# Reshaping a minibinder against a bacterial DUF3644 protein

The starting design is a 91-residue minibinder with three helices, set against a largely helical face of a bacterial DUF3644 domain-containing protein.

Target: MDSLGEESQIPPEWDEKIAKTRHDMNTSEQKALYERLLNKSQELFTLAVELYNRPTIRYHAEGCAIFLCSAWELMLKATILQRDGNAALYYKNSSRTLSLEDCLKKVFTNEKDPLRKNMDKIVDLRNTSTQEKY

Starting binder: NAEELAELAAEAQKLAAEYADGDDPDGAIIALFAAFIAWWIKIDMKIYDDEEDDEDDEDDEEEKERQLRRAMRLYRLLRRIMRRARRRRRR

Predicted complex (target, then binder):
Amino acid sequence: MDSLGEESQIPPEWDEKIAKTRHDMNTSEQKALYERLLNKSQELFTLAVELYNRPTIRYHAEGCAIFLCSAWELMLKATILQRDGNAALYYKNSSRTLSLEDCLKKVFTNEKDPLRKNMDKIVDLRNTSTQEKY
Amino acid sequence: NAEELAELAAEAQKLAAEYADGDDPDGAIIALFAAFIAWWIKIDMKIYDDEEDDEDDEDDEEEKERQLRRAMRLYRLLRRIMRRARRRRRR
């Protein structure tokens, strides 16, 4: 009786069914998604820069990391969409889109790339600042 | 503008290399800012290059110019941030 369907807790087999539906996008839908990803990414980036530059905000790097990671994630997803198509944005048999870390692995495959190293640091800063128990 | 993009992209790579092995989150953030702006401008210019099969569209050209101006404003702000960070390191 307590088996309620909550949006935030989708069973894996249900998630797989949703993923198959989302993988079939026509060209017009794909172009619209690409533009939405870019626009959102650019707005989040603008916020990250403005947050970093604010003199009154404490923990500028930590706050900035959240928005900067989101901006890069969406930018990388737009890149993956254009390069590899919509299906490449999803985990196999899943309705979940790739994490920033997995997007990085797809686009910046050389983990010794200086830019990749800096991205990994900021991802770690974000994760530490949002999940720290102290 | 293509020459400015190449210059920005080269500077972004240089900043990334400078901070890649360090423990400086401010430096890493600045490197990511520069790389993002370079990528943003490249995407806008790629749309221009890929318009072979698109008709001329006055609205599209105006939007591209607007987005490029936004990116250049952010680039100028980034340069101000970098000057501030260099002053702190010299202290």

The binder's second helix lays mostly nonpolar side chains along the target's F45, Y52, L68, W72 and M75. Its first helix sits by P114 and N118, and its third covers V49 and N53. Names like these always denote target residues, while binder residues go by position.

All structures and binding outcomes here come from computer prediction, not measurement. Each mutant is compared with the parent sequence, the best design up to that point.

## P to A at position 25, F to L at 36, I to T at 43, L to R at 74

The P grazes I122 and L125, the F nestles among S41, F45, A71, W72 and M75, the I meets L38 and M75, and the L covers F45 and V49. The mutant is predicted to bind worse. Position 36 loses S41, 43 trades M75 for Y34, and 74 loses steady contact. Reduced nonpolar packing may be responsible.

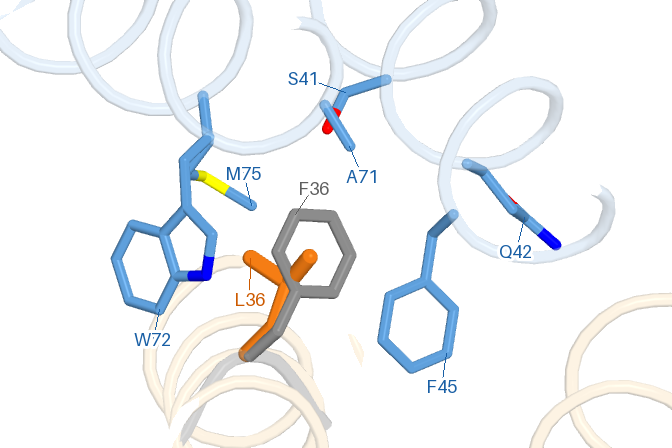
F to L at position 36 near F45, W72 and M75, with the old side chain gray, the new one orange and target residues blue. Here and below, any dashes link polar atoms that lie close in one sampled model; the text goes by what most predictions agree on, which may be fewer bonds.

## F to W at position 36

Here the F between F45, W72 and M75 changes alone. Predicted binding stays about the same. The W hydrogen-bonds to S41 and reaches Q42 but leaves A71, so the site appears to accommodate a larger ring.

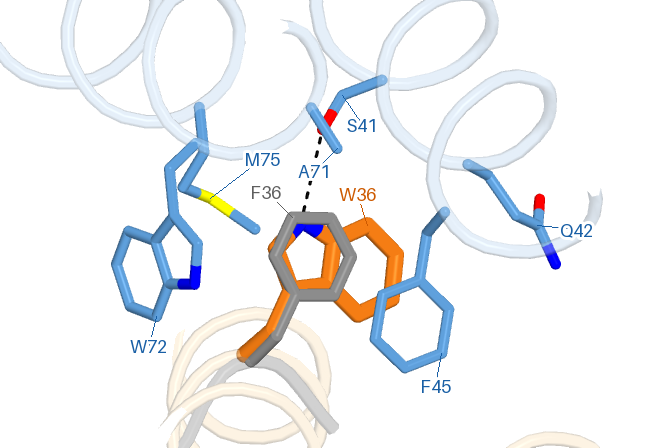
F to W at position 36 beside S41, Q42 and W72.

## F to M at position 33

This F lies against F45, A48, V49, Y52, C64 and L68. Again, predicted binding hardly moves. The M keeps all but A48 and C64, suggesting that a flexible nonpolar chain can replace the ring.

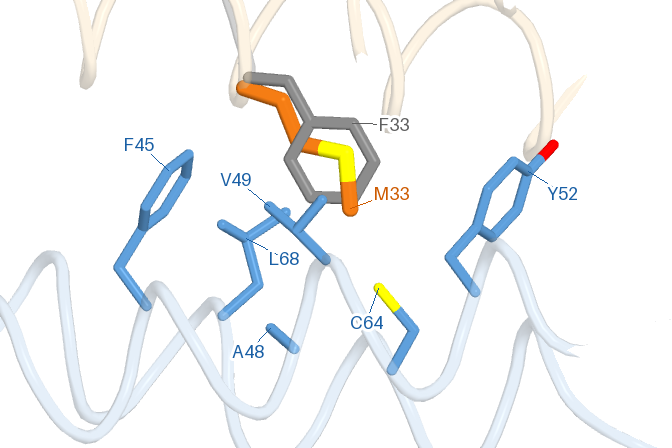
F to M at position 33 among F45, V49, Y52 and L68.

## F to S at position 36

The ring spanning S41, F45, A71, W72 and M75 gives way to a small hydroxyl side chain. This mutant is predicted to bind worse. The S hydrogen-bonds to W72 but loses S41, A71 and M75, probably leaving the site underfilled.

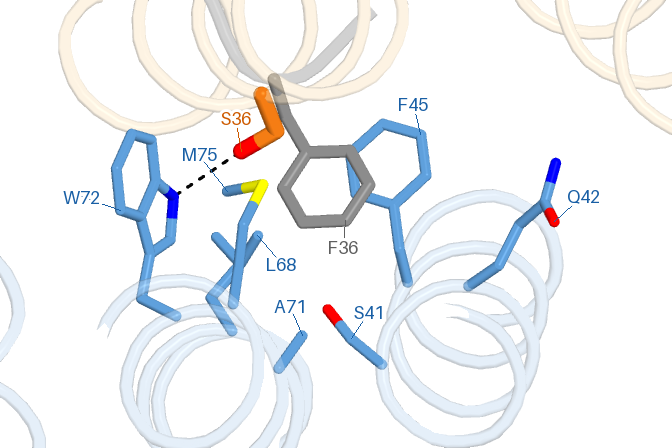
F to S at position 36 near F45, W72 and M75.

## D to S at position 24, F to M at 33, K to R at 46, I to V at 81

The D has no steady contact, the F occupies the patch around F45 and Y52, the K brushes Q82, and the I rests on Y52 and N53. The combination is predicted to bind better and becomes the parent sequence. The M touches F45, V49 and L68, the V meets V49 and Y52, and contacts at 24 and 46 are unchanged. Nothing here clearly explains the gain.

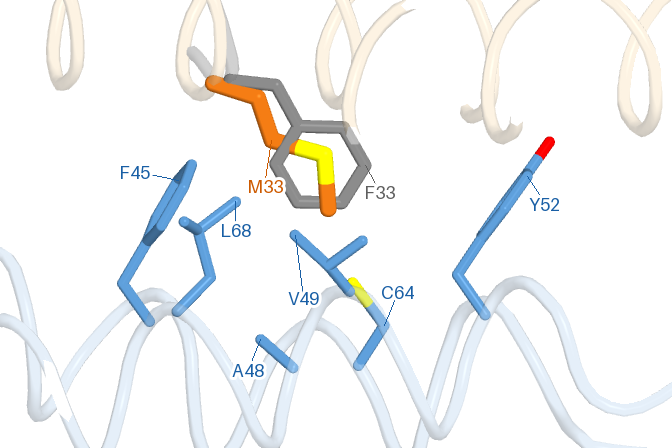
F to M at position 33 with F45, V49 and L68.

## D to E at position 49

The D makes no lasting contact with the target. Predicted binding is essentially unchanged, and the E, with the same charge, makes none either.

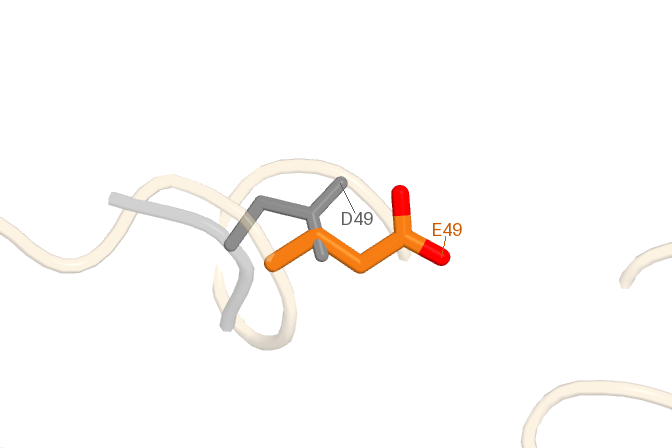
D to E at position 49, with no target residue close enough to draw.

## R to Y at position 88

The R hydrogen-bonds to H60 and the backbone of Y52 and R54. The mutant is predicted to bind about as well. The Y only leans on H60, so those bonds seem dispensable.

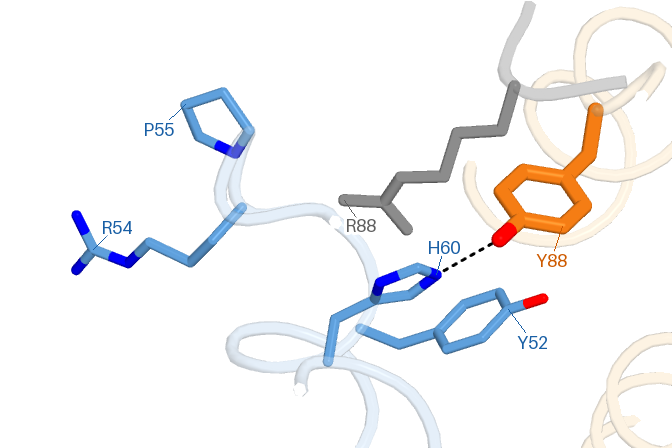
R to Y at position 88 beside Y52, R54 and H60.

## A to G at position 20, I to L at 29, I to L at 43

The A touches P114 and bonds to N118 through its backbone. Position 29 meets Y52, A61 and C64, and 43 meets L38 and M75. The prediction shows little change. The G loses P114, while each L keeps the old partners, with 29 adding A65 and I122, as suits a conservative swap.

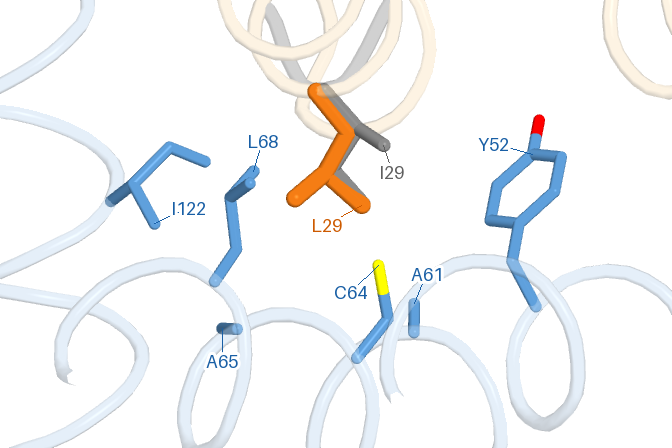
I to L at position 29 near Y52, C64 and I122.

## F to W at position 36, with M at 33

The F still sits among S41, F45, A71, W72 and M75. This time the mutant is predicted to bind better, and the W is carried forward. It retains those neighbours, adds Q42 and hydrogen-bonds to S41. Fuller packing with a polar anchor plausibly helps, though the earlier neutral result shows that the benefit depends on the surrounding sequence.

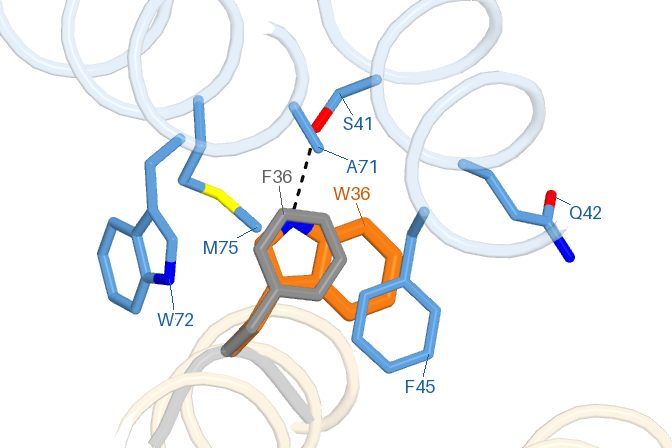
F to W at position 36 among S41, Q42, A71 and W72.

## D to E at position 21, I to G at 43, R to M at 84

The D has no steady partner, the I touches L38 and M75, and the R lies along Y52, N53 and P55, bonding to the N53 backbone. Together the substitutions are predicted to bind worse. The E forms a salt bridge with K117, but the G scarcely reaches the target and the M loses P55 and the hydrogen bond. Either loss could contribute.

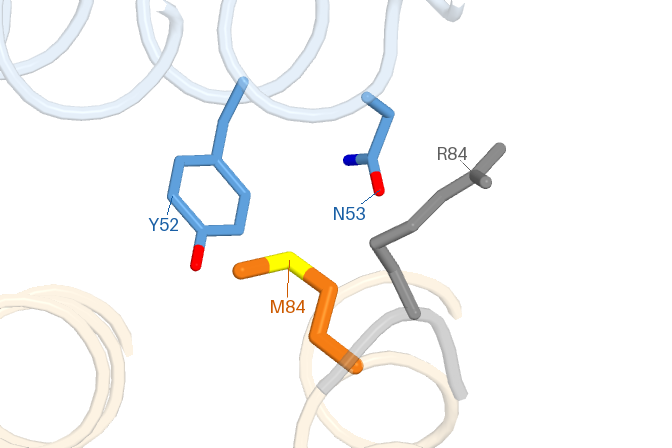
R to M at position 84 near Y52 and N53, with the old binder laid onto the new pose.

## Y to H at position 19, I to D at 29, I to V at 43, V to E at 81

The Y skims N118. Position 29 contacts Y52, A61 and C64, 43 contacts L38 and M75, and 81 contacts V49 and Y52. The prediction is for worse binding. The H makes no steady contact and the new V keeps its position's partners. The D retains only Y52, and the E trades Y52 for a bond to N53. Putting charges on nonpolar surface is a likely cost.

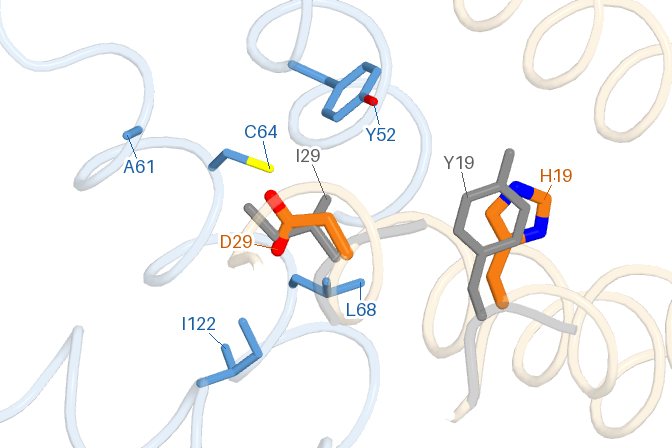
I to D at position 29 and Y to H at 19, with Y52, A61 and C64.

## A to F at position 28, I to V at 29, L to Q at 32, W to L at 39

The A meets N118 and I122, the I meets Y52, A61 and C64, the L tucks against L68, N118, M119 and I122, and the W covers W72, M75, L76 and F108. This mutant is predicted to bind worse. The F trades N118 for K121, and the V adds L68. The Q gains hydrogen bonds but loses L68, and the new L misses L76 and F108. A polar group at 32 or shorter reach at 39 may be the trouble.

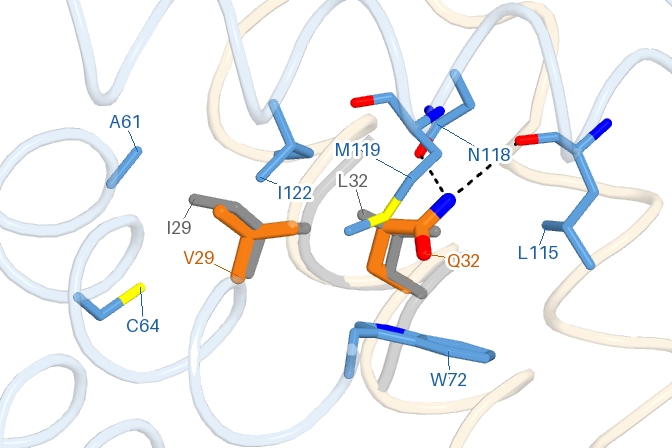
L to Q at position 32 and I to V at 29, near C64, W72, N118 and I122.

## D to A at position 50

This D has no regular target partner. Predicted binding holds level. The A only grazes R22, so the charge seems unimportant.

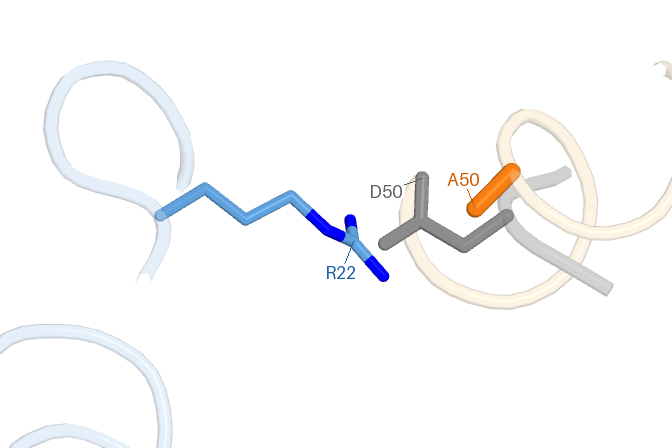
D to A at position 50 near R22, with the old binder laid onto the new pose.

## M to R at position 72, L to A at 77, R to E at 84

The M has no steady contact, the L touches V49, and the R runs along Y52, N53 and P55. The mutant is predicted to bind much like the parent sequence. Position 72 remains uninvolved, the A still meets V49, and the E keeps Y52 and N53. Even charge reversal at 84 appears tolerable in this combination.

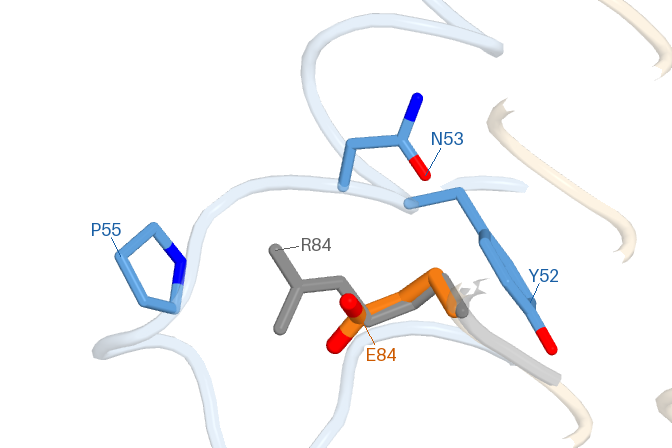
R to E at position 84 beside Y52, N53 and P55.

## D to E at position 21, W to M at 39, I to G at 43

The D lacks a steady partner, the W covers W72, M75, L76 and F108, and the I touches L38 and M75. This set is predicted to bind better and becomes the parent sequence. The E makes no steady contact, the G barely reaches Y34 and L38, and the M swaps L76 for T79 while keeping the rest.

The same E and G appeared in a mutant predicted to bind worse, so the difference lies in having M at 39, keeping R at 84, or both. A flexible M may settle well beside the small G.

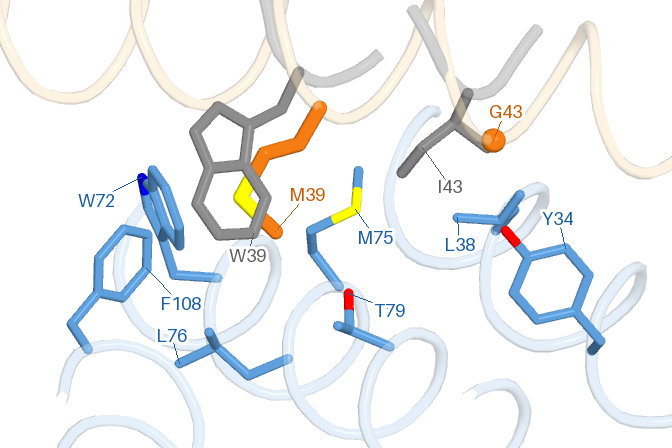
W to M at position 39 and I to G at 43, with L38, W72, T79 and F108.

## I to M at position 29, W to F at 40, R to M at 84

The I contacts Y52, A61, C64 and I122, the W contacts L38, Q42 and M75, and the R rests on Y52. The mutant is predicted to bind far worse. Yet the F keeps the same partners, 29 trades A61 for L68, and 84 adds N53. The binder's E at 63 also nears the like-charged E35, but these shifts do not clearly explain so large a drop.

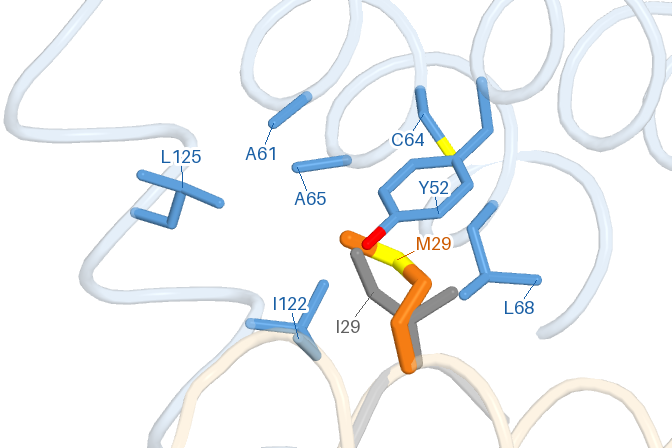
I to M at position 29 among Y52, A61, C64 and L68.

## I to L at position 47

The I lies against Y34, E35 and L38. Predicted binding is about the same. The L trades L38 for K31, suggesting that either shape suits this spot.

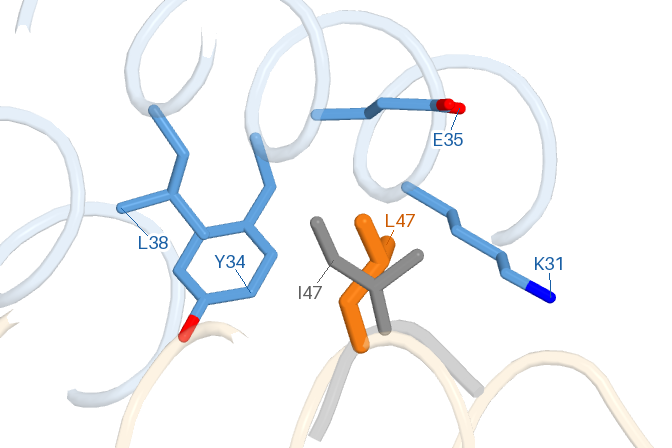
I to L at position 47 near K31, Y34, E35 and L38.

## What this target favors

The best design carries E at 21, S at 24, M at 33, W at 36, M at 39, G at 43, R at 46 and V at 81. It is predicted to bind far better than the start, with a confidently modelled interface.

Final binder: NAEELAELAAEAQKLAAEYAEGDSPDGAIIALMAAWIAMWIKGDMRIYDDEEDDEDDEDDEEEKERQLRRAMRLYRLLRRVMRRARRRRRR

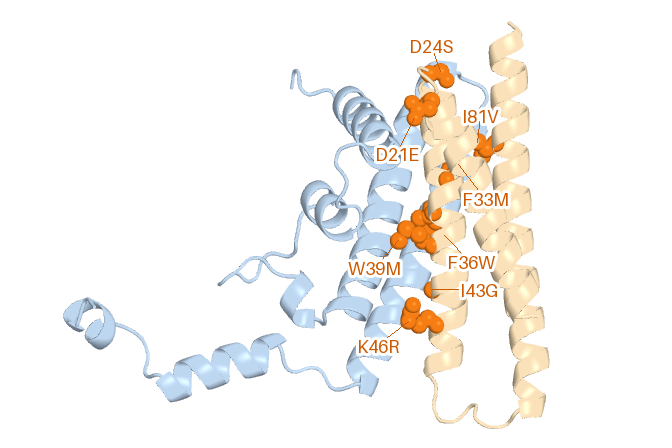
The final complex, with the target pale blue, the binder pale orange and the side chains changed from the start as orange spheres.

The predictions favor a mostly nonpolar second helix. The clearest preference is a large aromatic at 36, ideally W, which packs among F45, W72 and M75 and bonds to S41. Around it they support I or L at 29, L at 32, F or M at 33, M at 39 alongside G at 43, and W at 40. On the third helix, nonpolar residues at 74 and 81 cover F45, V49 and Y52. Positions 47, 49, 50 and 88 tolerate the substitutions tried.

The predictions argue against a small polar residue at 36. Less certainly, since these came with other substitutions, they disfavor charges at 29, 74 and 81, Q at 32 and M at 84. On this target, a new hydrogen bond or salt bridge seems a poor exchange for nonpolar packing.